Q: Which surface of the target does this minibinder cover? The target is a DivIVA family protein from Fictibacillus.

Target sequence: MKYFTVEEANQLIPVISKELEELQALQRSFAQFYDELERVKKSDNPPDDHFFQLESNLDLMEHEAQARIQAIHSLGVELKDIYDGLVDFPAIIDDEEVLLTWRQGEPTVVYYYPSHEYEAKSRALWN

Starting binder: MSEERIQRFIDFAADRLRRMKAKDPEDTERTMFKLGWFYAGVFFLPDDSELSLKELEETVRRVLEKVAE

Folding the sequences together gives this model.
Amino acid sequence: MKYFTVEEANQLIPVISKELEELQALQRSFAQFYDELERVKKSDNPPDDHFFQLESNLDLMEHEAQARIQAIHSLGVELKDIYDGLVDFPAIIDDEEVLLTWRQGEPTVVYYYPSHEYEAKSRALWN
Amino acid sequence: MSEERIQRFIDFAADRLRRMKAKDPEDTERTMFKLGWFYAGVFFLPDDSELSLKELEETVRRVLEKVAE
């Protein structure tokens, strides 16, 4: 597990913020294409080319979303919440393992909490 | 919230995640879980969800369980 200093975490905020904004934009675009795909599926005479184009665009958006999530995880950070824009950085402060928490819109990391609470929550979410 | 809408989400998200897993078998369960949340945002956000965050999380876990079947 990588441990961040506050300065290292703050230096990553611009990169993470861009990835997060792109993910949120992908969610909105995906919703529009998915709604249209559902309408085409239910029409009496759906054009095959239109259906294929919609499916292809959904596939591309999924591939991009996967890659951006993987990129954030490869930095050693935890993407807690795409919608609310919450990211955690593992850190050590005063010999205690903590999580530095950044919320989208904040220029720097402002909060932290003990990582033993995070580890318990992480096991519940993942296991 | 309509149980029909929740079930459509589960079926949709599980189908999409299975396709992605087939194309990239090295994808981690952690990434797959976050993709589940990505799809939840597509289906339920920004507005109409009467589901709490806890209920959404449980629903995403059910998606992953269905993918693992």
């Amino acid at each position: 597990m990588k441990y961040f200093t506050v300065e290292e975490a703050n230096q990553l905020i611009p990169v993470i913020s861009k990835e997060l904004e792109e993910l949120q934009a992908l969610q909105r675009s995906f919703a529009q294409f998915y709604d249209e795909l559902e309408r085409v599926k239910k029409s009496d005479n759906p054009p095959d080319d239109h259906f294929f184009q919609l499916e292809s665009n959904l596939d591309l958006m999924e591939h991009e979303a996967q890659a951006r999530i993987q990129a954030i995880h490869s930095l050693g950070v935890e993407l807690k919440d795409i919608y609310d824009g919450l990211v955690d950085f593992p850190a050590i402060i005063d010999d205690e393992e903590v999580l530095l928490t950044w919320r989208q819109g904040e220029p720097t990391v402002v909060y932290y909490y003990p990582s033993h609470e995070y580890e318990a929550k992480s096991r519940a979410l993942w296991n | 919230m309509s149980e029909e809408r929740i079930q459509r989400f589960i079926d949709f998200a599980a189908d999409r995640l299975r396709r992605m897993k087939a194309k990239d078998p090295e994808d981690t369960e952690r990434t797959m879980f976050k993709l589940g949340w990505f799809y939840a945002g597509v289906f339920f956000l920004p507005d109409d969800s009467e589901l709490s965050l806890k209920e959404l999380e449980e629903t995403v876990r059910r998606v992953l369980e269905k993918v693992a079947e």

A: It covers a mostly helical face and the adjoining strands and loops, including the target's hydrophobic L23, L26, F30 and I69 and acidic E55, D59 and E62. All structures and outcomes here are computed, by evaluating predicted interfaces, and none is measured.

Q: Each mutant builds on the best design so far. Binder D24 grazes target Q66 and Q70, while binder V42 rests on target Q27, F30 and A31. Which way does D24L with V42D shift affinity?

A: Downward, by prediction. Binder L24 meets target Q66, but the new aspartate makes only faint contacts. Charge probably suits valine's largely nonpolar patch poorly, though the two effects aren't separated.

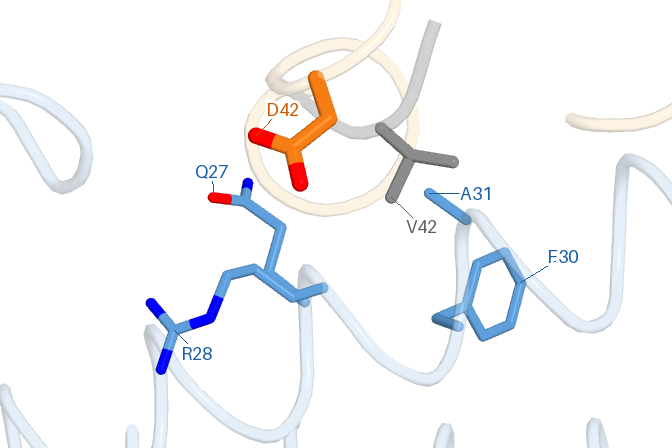
Binder V42D beside target Q27, R28, F30 and A31, with the old side chain gray, the new one orange and target residues blue. Here and below, any dashes link polar atoms that lie close in one sampled model; a bond that most other predictions lack is treated as absent in the text.

Q: F12, in the binder's first helix, lies against target F30 and Y34. Is F12M harmful or helpful?

A: Harmful, in the model. Methionine keeps target Y34 but loses F30, suggesting that a ring spans the two better.

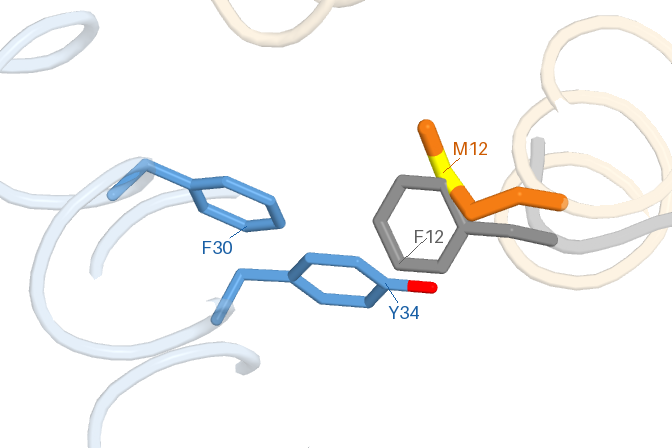
Binder F12M with target F30 and Y34.

Q: How does D24G, at the loop position grazing target Q66 and Q70, affect the favourability of binding?

A: It is predicted to stay about the same, so the starting design remains the base. Glycine makes no lasting contact, and binder D27 loses a hydrogen bond to target Q70, apparently at little cost.

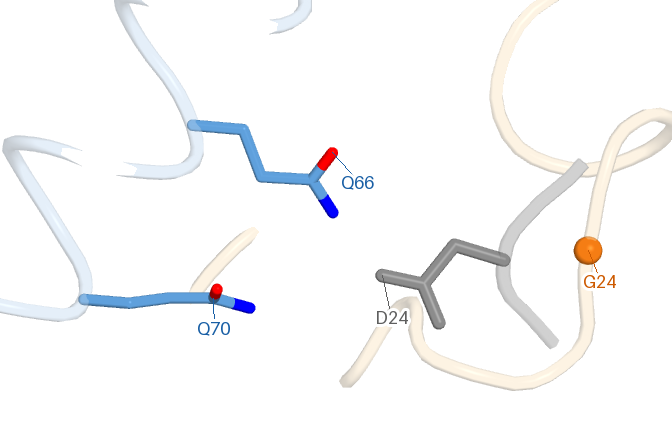
Binder D24G near target Q66 and Q70.

Q: F38, in the binder's second helix, nestles among target L23, L26, Q27, F30, A65 and I82. I only have budget for mutants that improve binding. Does F38S qualify?

A: It doesn't; predicted binding goes down. Serine only brushes target Q27 and I82, probably leaving a hydrophobic hollow unfilled.

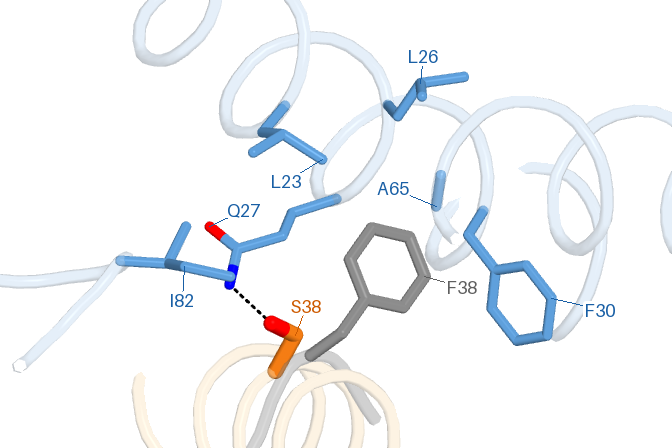
Binder F38S among target L23, L26, Q27, F30, A65 and I82.

Q: Does F12I, replacing the ring against target F30 and Y34, bind more tightly than the best design so far?

A: No, far less tightly, by prediction. No reliable bound arrangement emerges, so contacts can't explain it. A shorter, branched side chain may be a poor substitute for a flat ring.

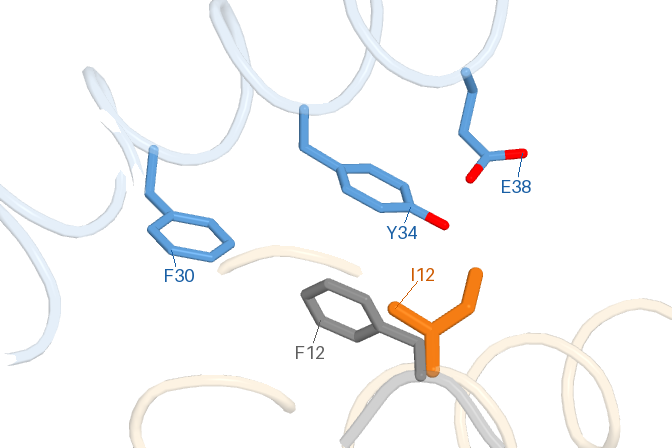
Binder F12I with target F30, Y34 and E38.

Q: Binder L45 sits in a loop, against target Y83. Does L45G make this a weaker binder?

A: No, a stronger one in the model, and L45G is carried forward. The glycine backbone hydrogen-bonds to target Y83, and binder L53 reaches target D84. Glycine's flexibility may let the loop settle closer.

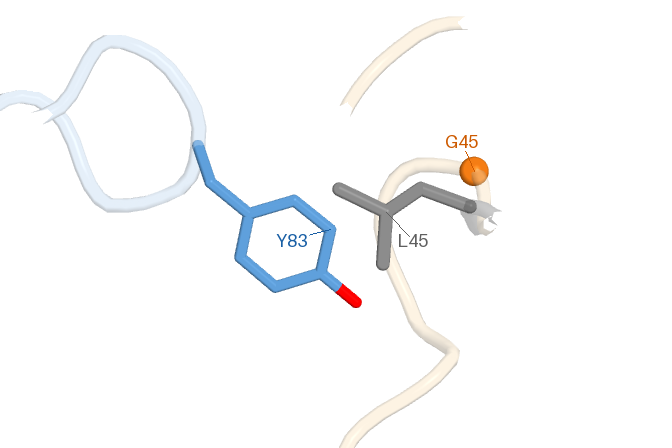
Binder L45G beside target Y83.

Q: In the binder's second helix, L35 lies on target Q66 and I69, and V42 on target Q27, F30 and A31. Which way does L35F with V42E move affinity?

A: Sharply downward, by prediction. The binder can't be placed with confidence. Crowding by the ring or charge on a nonpolar patch could be responsible, but neither is isolated.

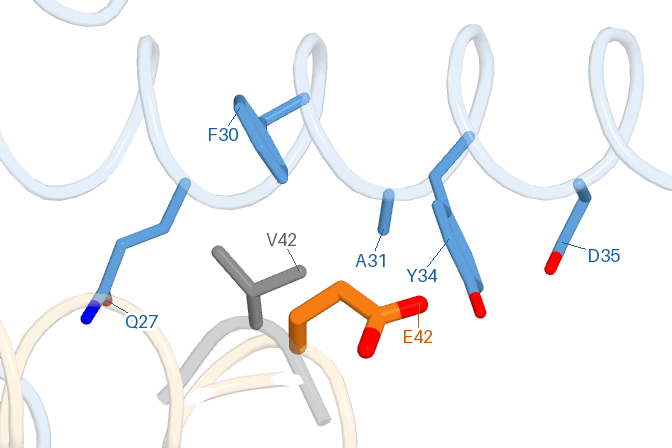
Binder V42E with target Q27, F30, A31, Y34 and D35.

Q: D48, in the binder's third helix, hydrogen-bonds through its backbone to target Y83. Does D48I help or harm the complex?

A: It is predicted to help, and joins L45G in the best design so far. Isoleucine lies against target Y83, plausibly giving that ring a better nonpolar partner, although the bond from binder G45 disappears. Binder L53 also shifts from target D84 to D81.

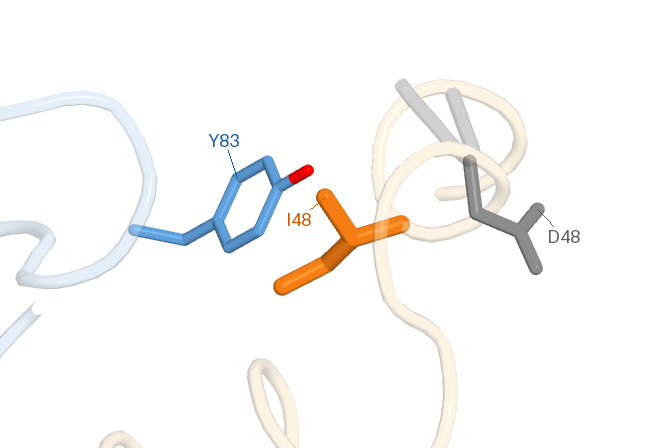
Binder D48I beside target Y83, with the old binder laid onto the new pose.

Q: Binder L35 now covers target A65, Q66 and I69. What does L35S do to the favourability of binding?

A: It goes down in the model. Serine only skims target I69, and nearby contacts with target Q70, H73 and V77 are lost. It is probably too small and polar for this surface.

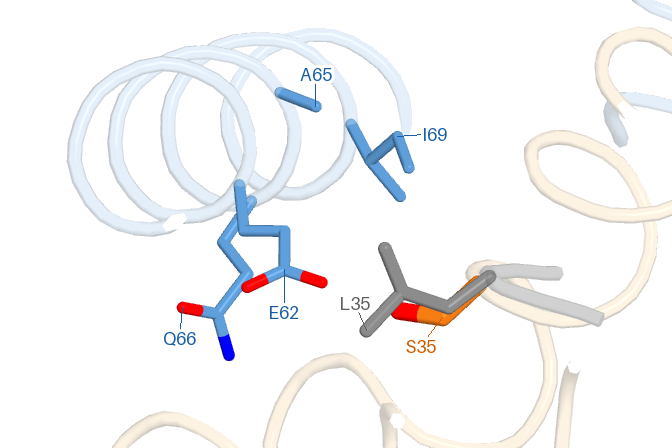
Binder L35S with target E62, A65, Q66 and I69.

Q: Binder Y39, in the second helix, touches target F30 and E62 and hydrogen-bonds to the latter. Binder P46, in the third, grazes target Y83. Does Y39K with P46M earn a place in my budget?

A: No; predicted binding drops steeply. There is no trustworthy bound structure to inspect. Losing tyrosine's ring and hydrogen bond is a plausible cause, but replacing proline could also alter the backbone.

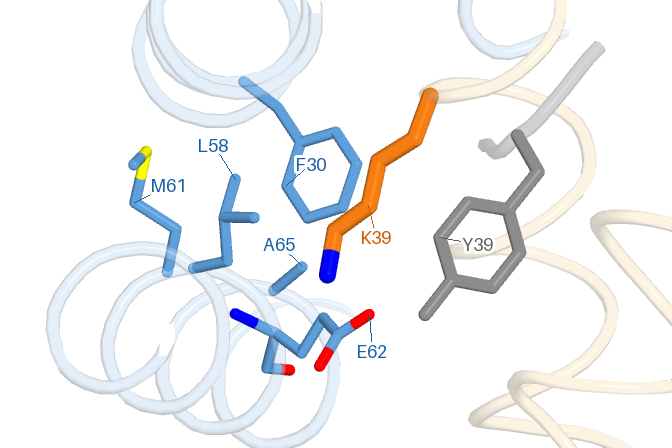
Binder Y39K, laid onto the earlier design's pose, with target F30, L58, M61, E62 and A65.

Q: Binder F12 still spans target F30 and Y34, while E57, in the binder's fourth helix, has no stable contact. Does F12D with E57Y tighten binding?

A: No, it is expected to loosen greatly. Aspartate hydrogen-bonds to target Y34 but gives up the aromatic packing, and binder R19 loses its salt bridge to target E55. The new tyrosine finds no steady partner, so F12D is the likelier cause.

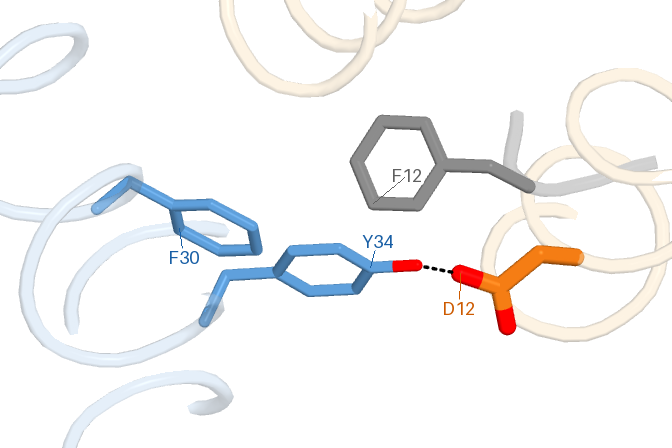
Binder F12D with target F30 and Y34.

Q: Binder loop residue D27 hydrogen-bonds to target Q66. Binder R30, in the second helix, lies on target H73, bonds to the backbone of V77 and forms a salt bridge with E78. Does D27I with R30Y weaken binding?

A: No, it strengthens predicted binding, and both mutations are kept. Tyrosine stays against target H73 and hydrogen-bonds to E78, while isoleucine just brushes target Q66. A ring with a hydroxyl may suit the histidine and glutamate, but neither mutation can be credited alone.

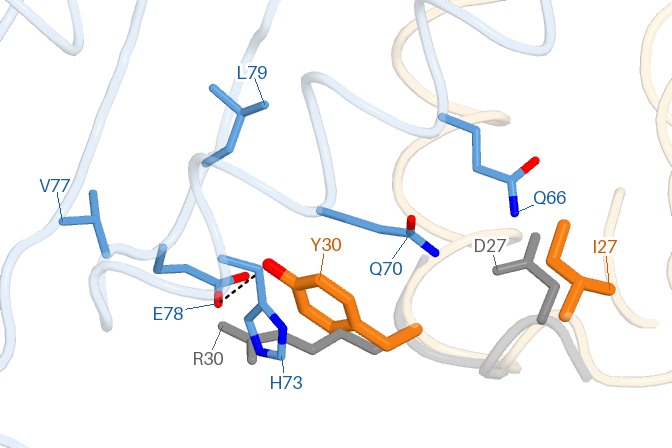
Binder R30Y and D27I with target Q66, Q70, H73, V77, E78 and L79.

Q: Binder G41, in the second helix, lightly touches target Q27 and Y83. Where does affinity go when G41N is paired with F12I, at the site against target F30 and Y34?

A: Far downward, in the model. Asparagine meets target Q27 and Y83, but isoleucine keeps only Y34, and binder I48 loses target Y83. F12I alone was already very damaging, so the effect of G41N is unclear.

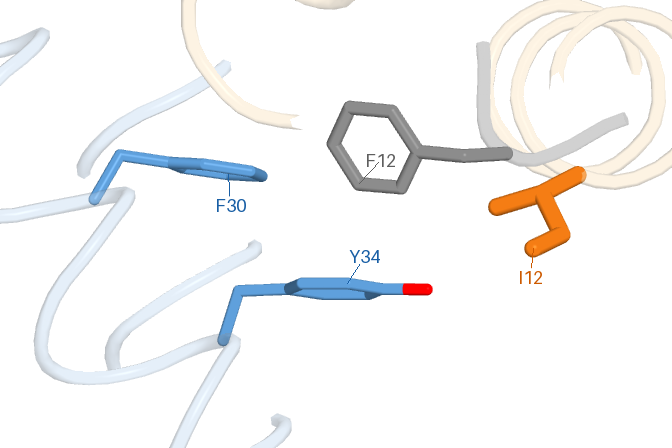
Binder F12I beside target F30 and Y34.

Q: Is Y39R, replacing the tyrosine against target F30 and E62, harmful or helpful?

A: Very harmful, by prediction, with no dependable placement of the binder. Although the target is acidic nearby, positive charge apparently can't replace tyrosine's ring and hydroxyl.

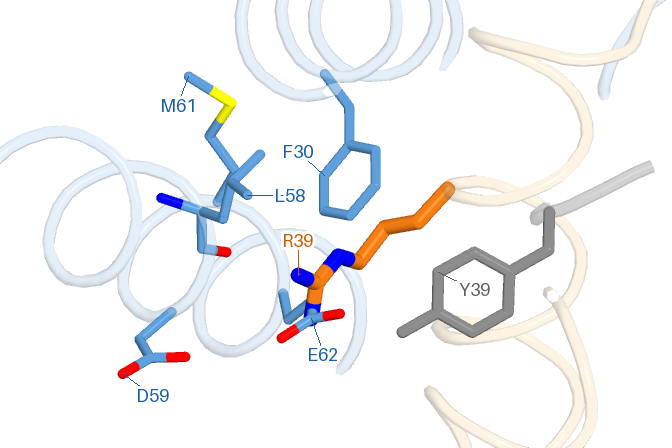
Binder Y39R, laid onto the earlier design's pose, with target F30, L58, D59, M61 and E62.

Q: How does V42I, on the patch formed by target Q27, F30 and A31, affect the favourability of binding?

A: It is essentially unaffected in the model, so valine stays. Isoleucine touches the same residues, suggesting that its extra carbon fits but adds little.

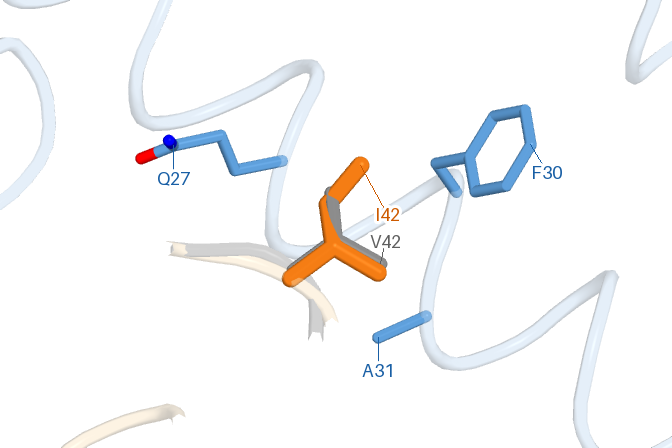
Binder V42I with target Q27, F30 and A31.

Q: R16, in the binder's first helix, forms salt bridges with target E55, D59 and E62 and leans on F30 and L58. Binder F38 sits among target L23, L26, Q27 and A65. Does R16I with F38A qualify as an improvement?

A: It doesn't; computed binding falls a long way. The binder sits differently, with isoleucine on target Q66 and I69 and alanine on target L79 and K80. Removing the salt bridges and the ring together probably unseats it.

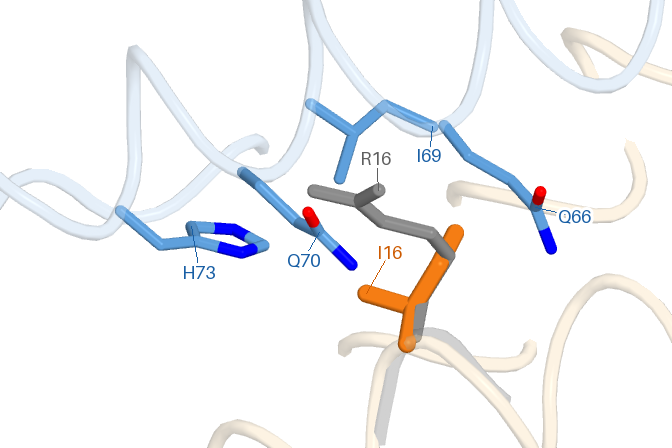
Binder R16I with target Q66, I69, Q70 and H73, the old binder laid onto the new pose.

Q: K54, in the binder's fourth helix, has no consistent target contact. Does the K54N mutant bind more tightly?

A: No, about as tightly by prediction, and it isn't kept. Asparagine only grazes target Y118 and E119, so this position seems peripheral.

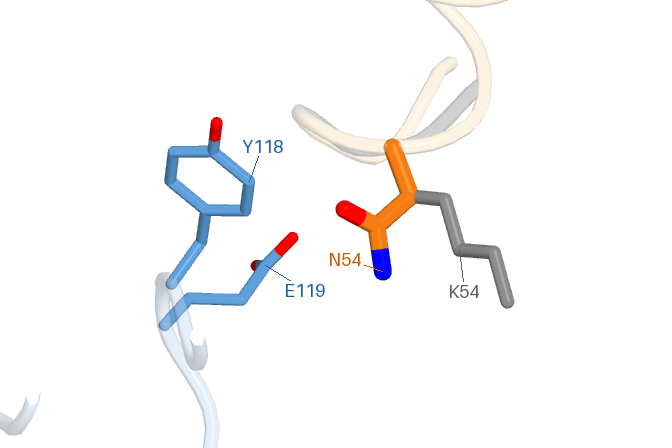
Binder K54N near target Y118 and E119.

Q: Binder Y30 engages target H73 and E78, and binder F38 fills the hollow at target L23, L26, Q27 and A65. Does Y30G with F38L make a weaker binder?

A: Yes, a much weaker one in the model. Glycine scarcely reaches target H73, and leucine retains only target Q27. Both shed aromatic packing, so either or both may be responsible.

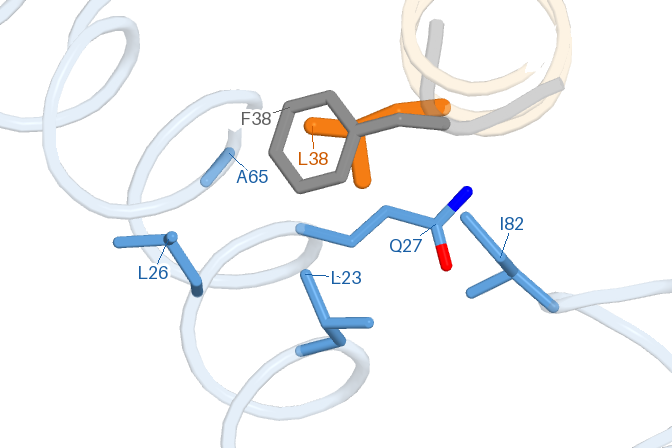
Binder F38L among target L23, L26, Q27, A65 and I82.

Q: Which design is best overall?

A: The one carrying D27I, R30Y, L45G and D48I. It is predicted to bind far better than the start, with a confidently modelled interface.

Final binder: MSEERIQRFIDFAADRLRRMKAKDPEITEYTMFKLGWFYAGVFFGPDISELSLKELEETVRRVLEKVAE

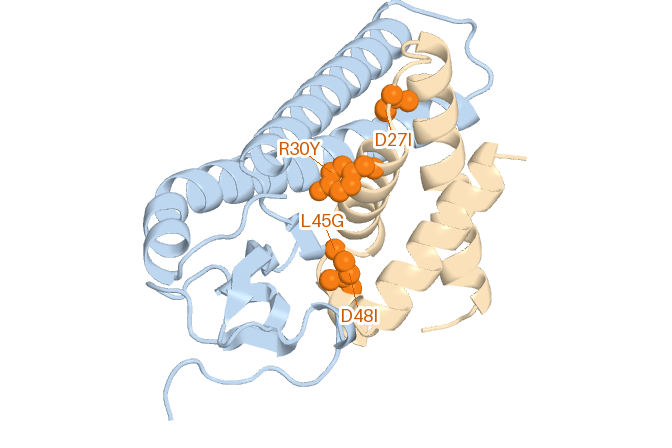
The whole final complex, target pale blue and binder pale orange, with side chains that differ from the start as orange spheres.

Q: What does this target want from a binder?

A: The predictions favour an aromatic core: binder F12 against target F30 and Y34, binder F38 in the hollow by target L23 and L26, and binder Y39 against target F30 and E62. Beside these they favour nonpolar side chains, with leucine at binder position 35 and valine or isoleucine at 42. Binder R16, R19 and K23 meet the target's acidic patch at E55, D59 and E62, and binder K34 pairs with target E78, though no mutant isolates those charges.

At the edges, they favour binder G45 and I48 near target Y83, and binder Y30, together with I27, at the end near target H73. Binder positions 24 and 54 appear more tolerant. They argue against replacing the core rings, even with other hydrophobic side chains, and against putting small polar or charged residues on the nonpolar surface.